Side-chain replacements in a nanobody directed at a cold-shock domain protein

The nanobody covers one face of a cold-shock domain protein, where β-strands display a cluster of aromatic side chains bordered by polar and charged loops. Structures and outcomes alike are computed rather than measured, with each change in binding reflecting how a structure prediction model rates that variant's interface.

Target sequence: MAAGTVKWFNAEKGFGFIEQDGGGADVFAHYSNIAAQGFRELLEGQKVNFDIAQGQKGPTAENIVPA

Starting nanobody sequence: QVQLQESGGGLVQAGGSLRLSCAASGNTDSIIINGWYRQAPGKERELVASILFIGGTDYADSVKGRFTISRDNAKNTVYLQMNSLKPEDTAVYYCAALGRRYVTKSAYRADEYDYWGQGTQVTVSS

Predicted complex (target, then binder):
Amino acid sequence: MAAGTVKWFNAEKGFGFIEQDGGGADVFAHYSNIAAQGFRELLEGQKVNFDIAQGQKGPTAENIVPA
Amino acid sequence: QVQLQESGGGLVQAGGSLRLSCAASGNTDSIIINGWYRQAPGKERELVASILFIGGTDYADSVKGRFTISRDNAKNTVYLQMNSLKPEDTAVYYCAALGRRYVTKSAYRADEYDYWGQGTQVTVSS
């Protein structure tokens, strides 16, 4: 479980990036990976906890929850 | 560096189908957004369909239900399946790609895509 702050999120297209606490590469965030409670977008500056999945296209956030 | 090459265009009768392919080469691991755009004579280039590397898709209203964008990661190839073609679908179709490093909050505007193919003509006769 990693922590970070939403750097930006485009609600119309459903994706954005999270800046990790303590540094590291920005993490791609898609609305389908936002855990539960009807959230379909993230807000710039929002604190979140998430799991990091490493793939060919770089890190992606999974199980994104408000911190 | 990414190079994109379209194929599959041609002449087809109204109601017919075509499948466009966009093969990518070079540093394709950087690509997170692929798109198909089209430009008819005398018109501005318009988004037809886009796909995120995780599978999320978006379509222009004029093609919803008729066109399907898909991606084969093993072949680094993006497809546009075009069904129920109409004469107004006649255009040059371009594939485009946007890398992880260049994506901004205003992504998906045509002027922000850094990699483009040369285009393939699709002509739909009545």

Positions are numbered sequentially along each chain, without an antibody numbering scheme. Each variant is built on the best design so far and compared with it.

The first variant changes V to A at position 103 and Y to E at position 108, both in CDR3. The valine rests on target W8, F15 and F17, and the tyrosine on target K13 and F15. Predicted affinity is essentially unchanged, and the starting design is kept. Binder A103 still touches target F17 and forms a backbone hydrogen bond to W8, while binder E108 has no steady partner. Binder D58 and K105 lose their contacts, but T104 gains contacts with target K7, W8 and F17, which may compensate.

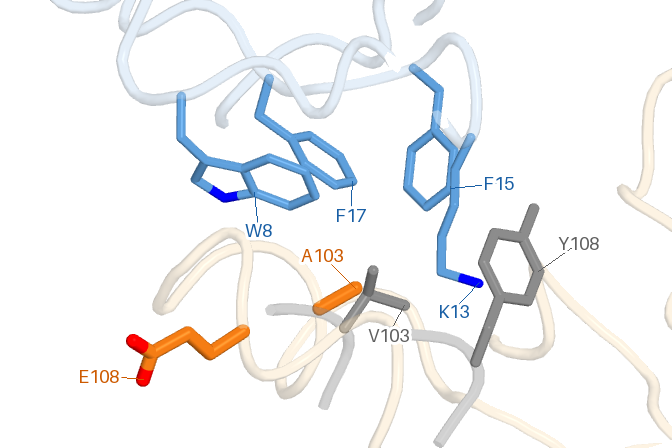
V to A at position 103 and Y to E at position 108 near target W8, K13, F15 and F17, with old side chains gray, new ones orange and target residues blue. Dashes in these pictures mark polar contacts in a single prediction; some don't hold up in repeat predictions, and the text doesn't count them.

The next variant changes G to D at position 56 in CDR2 and S to Y at position 106 in CDR3. Neither original residue has a lasting contact with the target. Predicted affinity rises, and both replacements are carried forward. Binder D56 lies against target H30 and hydrogen-bonds to it, whereas binder Y106 finds no stable contact. Target F28 also gains binder L52 as a partner and loses I32. Pairing a carboxylate with the histidine is a plausible source of the gain, although neither replacement is tested alone.

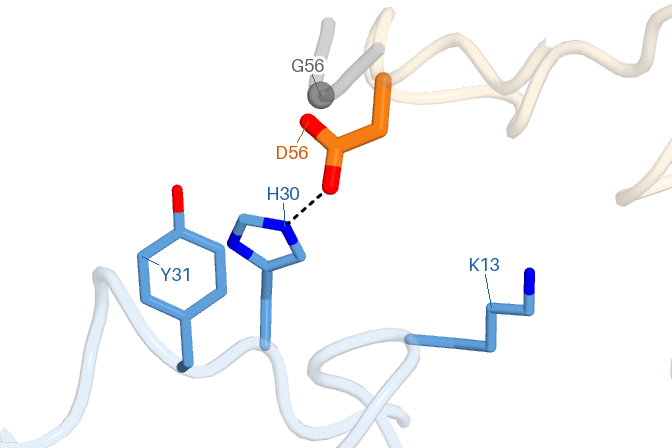
G to D at position 56, with target K13, H30 and Y31.

D to E at position 29 in CDR1 is combined with V to T at position 103. The aspartate only grazes target Q56 and K57, while the valine sits on target W8, F15 and F17. Predicted affinity falls sharply, and the pair is dropped. The model cannot place this nanobody reliably. Threonine resembles valine in shape but would bring a hydroxyl onto nonpolar rings, a possible cost that cannot be separated from the change at position 29.

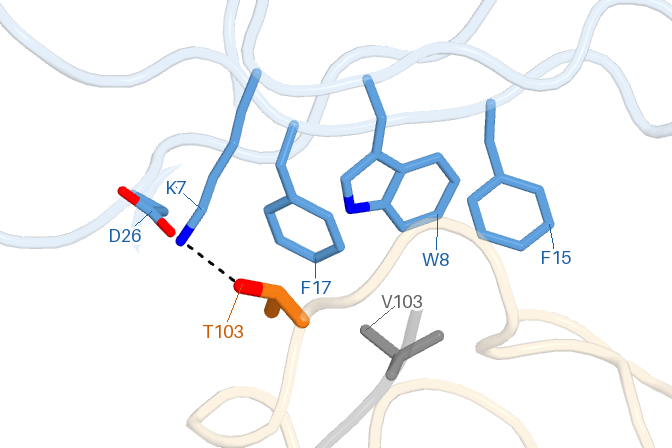
V to T at position 103, with target W8, F15 and F17.

Another variant changes T to G at position 28 in CDR1 and R to K at position 100 in CDR3. The threonine makes a backbone hydrogen bond to target K57. The arginine lies against target F17, G58 and P59 and hydrogen-bonds to the backbone of D26, K57 and P59. The pair is predicted to impair binding severely and is not kept. No dependable binding geometry emerges. Lysine retains the charge but probably cannot reproduce the hydrogen bonding of the flat guanidinium group, and glycine may also loosen CDR1.

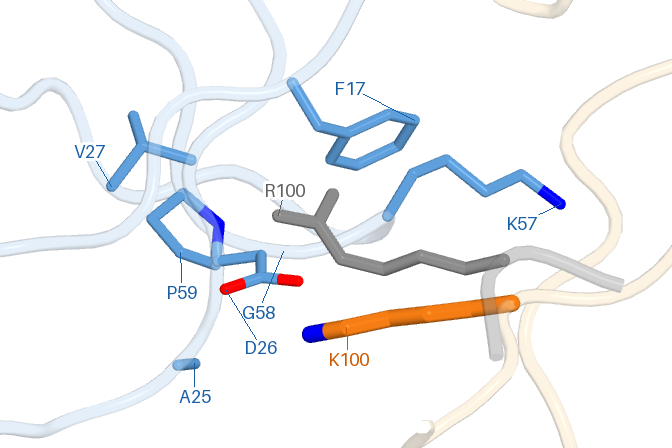
R to K at position 100, overlaid on the earlier design's pose, with target F17, D26, K57, G58 and P59.

L to E at position 52 in CDR2 comes with K to L at position 105 in CDR3. The original leucine contacts target F15 and F28, and the lysine lies along target W8 with a backbone hydrogen bond to N10. Predicted affinity decreases greatly, so both replacements are discarded. The modelled complex is too uncertain to assign contacts. Burying a carboxylate against phenylalanines is likely to be costly, though the loss of the lysine may contribute.

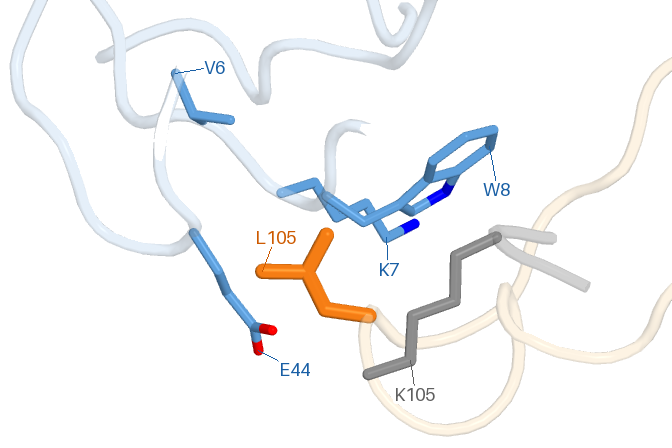
K to L at position 105, overlaid on the earlier design's pose, with target K7, W8 and E44.

A single replacement, I to W at position 54, alters a CDR2 residue that touches target F28 and H30. Predicted affinity falls steeply, and the isoleucine stays. The nanobody no longer has a well-defined placement. The rigid double ring of tryptophan may be the wrong shape for the space beside these target residues.

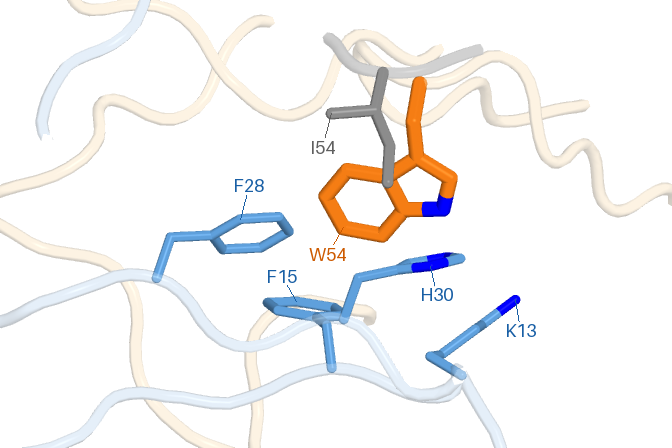
I to W at position 54, with target F15, F28 and H30.

L to Q at position 52 exchanges the leucine on target F15 and F28 for a neutral amide. This alone is predicted to impair binding strongly and is rejected. The model gives no trustworthy arrangement of the chains. Because glutamine is uncharged, the result suggests that even neutral polarity is a poor substitute for a hydrocarbon side chain on these rings.

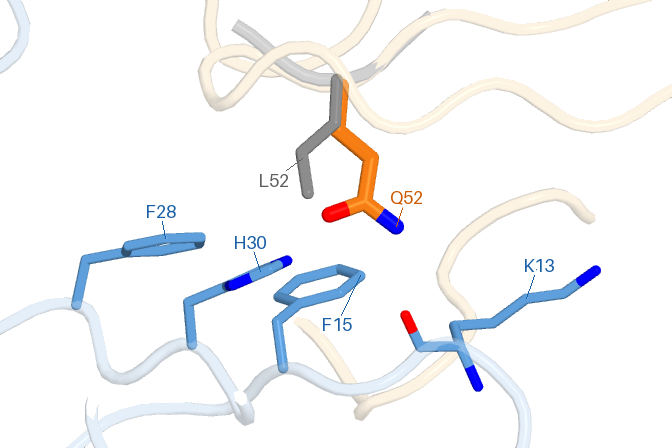
L to Q at position 52, overlaid on the earlier design's pose, with target F15 and F28.

I to V at position 54 removes one carbon from the side chain touching target F28 and H30. Predicted affinity increases, making this the best design so far. The valine touches the same target residues, so the contacts do not explain the gain. It may simply fit with less strain.

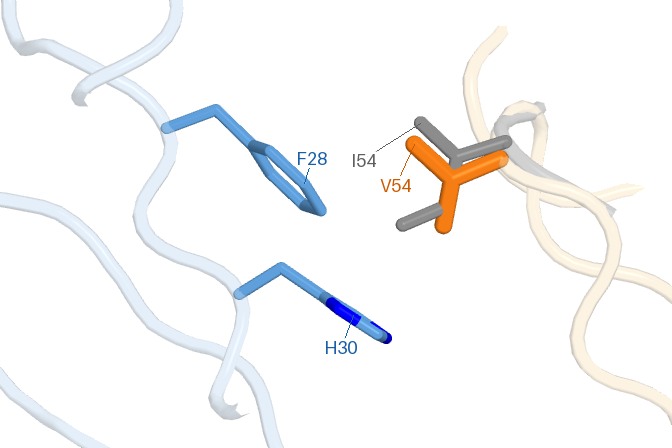
I to V at position 54, with target F28 and H30.

V to F at position 103 puts an aromatic ring where valine meets target W8, F15 and F17. A large decrease in predicted affinity follows, and valine is retained. Binder F103 reaches target W8 and F17 but not F15, and binder K105 loses its backbone hydrogen bond to target N10. The ring probably takes up too much room and displaces this part of CDR3.

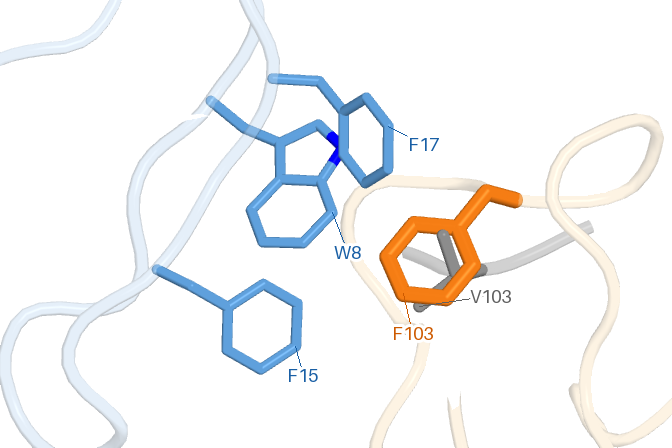
V to F at position 103, with target W8, F15 and F17.

The next variant pairs V to Y at position 54 with D to Q at position 114 in CDR3. The valine contacts target F28 and H30, and the aspartate has no regular target partner. The pair is predicted to improve binding, and both replacements are adopted. Binder Y54 keeps target F28 and H30, extends to T60 and hydrogen-bonds to N33, while binder Q114 makes no steady contact. A single ring with a polar tip seems suited to a site where aromatic residues adjoin a polar loop, although a contribution from position 114 is not excluded.

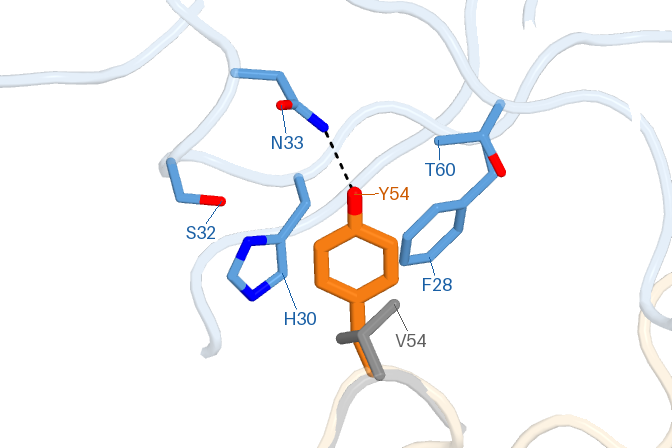
V to Y at position 54, with target F28, H30, N33 and T60.

L to R at position 52 is made together with V to N at position 103. The leucine covers target F15 and F28, and the valine covers W8, F15 and F17. Predicted affinity falls by a wide margin, and neither replacement is kept. New contacts cannot be read from the uncertain model. Both replacements would put strongly hydrated groups on the aromatic face, and either could account for the loss.

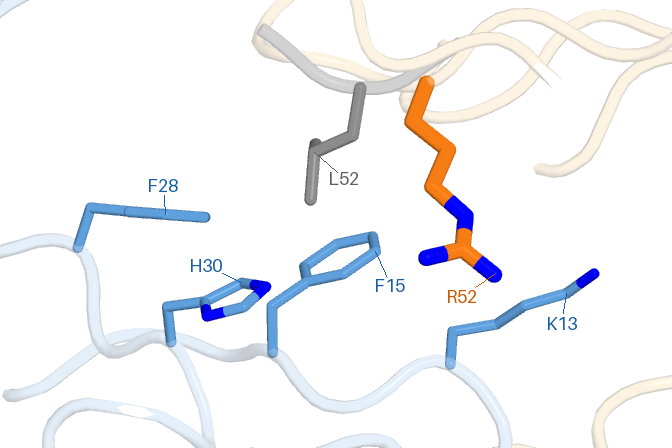
L to R at position 52, with target K13, F15, F28 and H30.

T to I at position 28 accompanies Y to E at position 108. The threonine has a backbone hydrogen bond to target K57, and the tyrosine leans on target K13 and F15. Predicted affinity holds about level, leaving the best design so far in place. Binder I28 preserves the hydrogen bond, as expected for a main-chain interaction. Binder E108 forms a salt bridge with target K13, and binder I33 picks up target F15, which together may offset the missing ring.

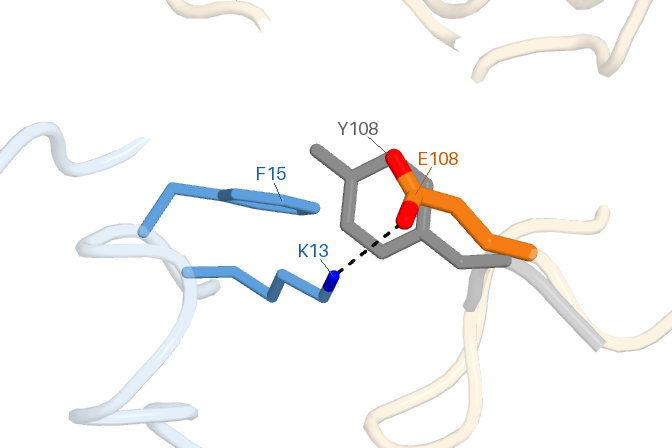
Y to E at position 108, with target K13 and F15.

Y to Q at position 54 replaces the tyrosine that touches target F28, H30 and T60 and hydrogen-bonds to N33. Predicted affinity decreases, so tyrosine remains. Glutamine keeps contact with target F28 and H30 but loses T60 and N33. This single replacement supports the inference that the reach of tyrosine is useful here.

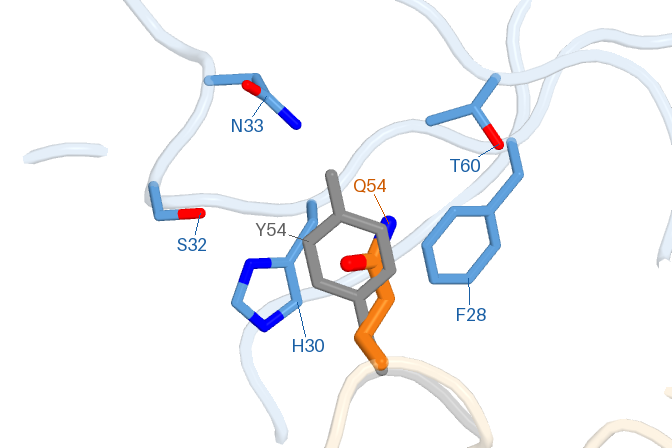
Y to Q at position 54, with target F28, H30, N33 and T60.

Y to E at position 108 is then made alone, removing the ring from target K13 and F15. There is no appreciable change in predicted affinity, and the tyrosine is kept. The glutamate lies against target K13 and forms a salt bridge with it, but loses F15 and approaches the like-charged target E12. These effects may roughly cancel.

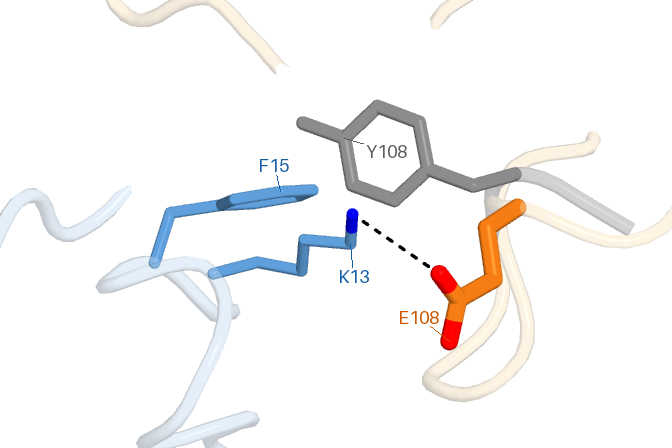
Y to E at position 108, shown beside target K13 and F15.

V to T at position 103 is paired with T to Y at position 104. The valine sits on target W8, F15 and F17, and the original threonine only brushes W8. The variant is predicted to impair binding markedly and is set aside. Binder T103 keeps target W8 and F15 but loses F17, while binder Y104 still makes only glancing contact with target W8. Polarity at position 103 is again a likely cause, though threonine is not tested there by itself.

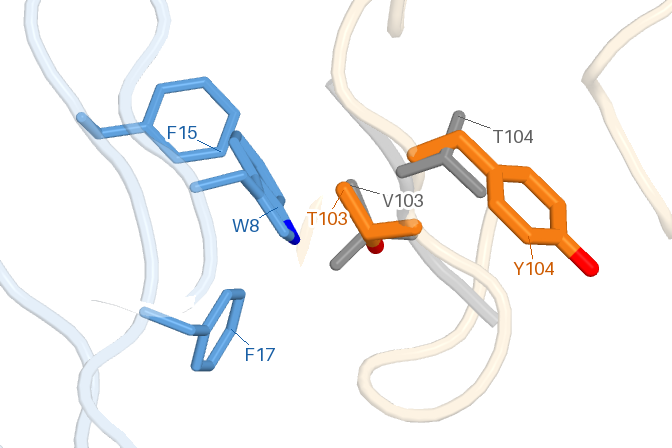
V to T at position 103 and T to Y at position 104, with target W8, F15 and F17.

D to P at position 56 is combined with R to V at position 100. The aspartate touches and hydrogen-bonds to target H30, and the arginine engages target F17, D26 and the stretch from K57 to P59. Predicted affinity falls heavily, and both replacements are dropped. The model settles on no reliable complex. Neither new side chain can form hydrogen bonds, so the loss could arise at either site or both.

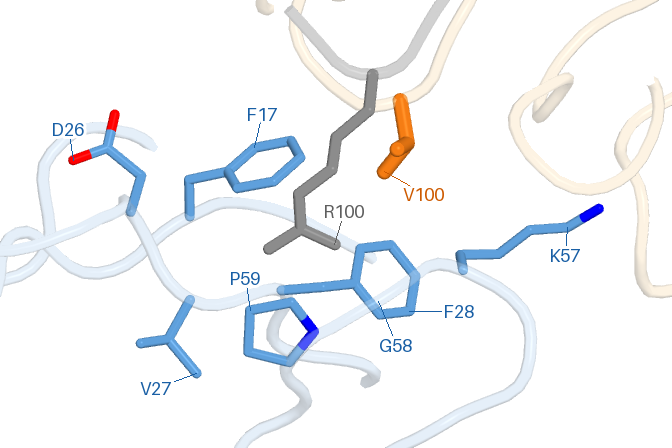
R to V at position 100, with target F17, D26, K57, G58 and P59.

The best design overall carries I to Y at position 54, G to D at position 56, S to Y at position 106 and D to Q at position 114. Its predicted affinity is far above that of the starting design, and its interface is modelled with moderate confidence.

Final nanobody sequence: QVQLQESGGGLVQAGGSLRLSCAASGNTDSIIINGWYRQAPGKERELVASILFYGDTDYADSVKGRFTISRDNAKNTVYLQMNSLKPEDTAVYYCAALGRRYVTKYAYRADEYQYWGQGTQVTVSS

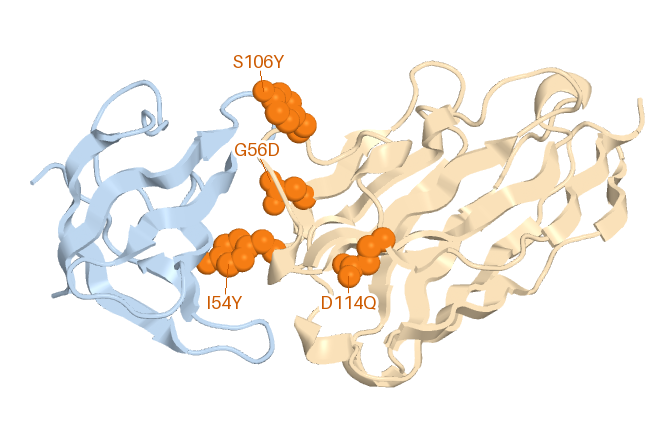
The final complex, with the target pale blue, the nanobody pale orange and side chains that differ from the start as orange spheres.

The predictions favor a binder that covers target W8, F15, F17 and F28 with compact nonpolar side chains, notably leucine at position 52 and valine at 103, where alanine is tolerated in one paired variant. Around this core they favor side chains that both pack and hydrogen-bond: arginine at 100 against the target backbone, aspartate at 56 beside target H30, and tyrosine at 54 reaching target N33. The evidence for positions 56 and 100 comes only from paired replacements. Binder positions 28 and 108 are more permissive, and 106 and 114 make no steady contact. The predictions argue against polar or charged residues at 52 and probably at 103, phenylalanine at 103, tryptophan or glutamine at 54, and giving up the arginine at 100.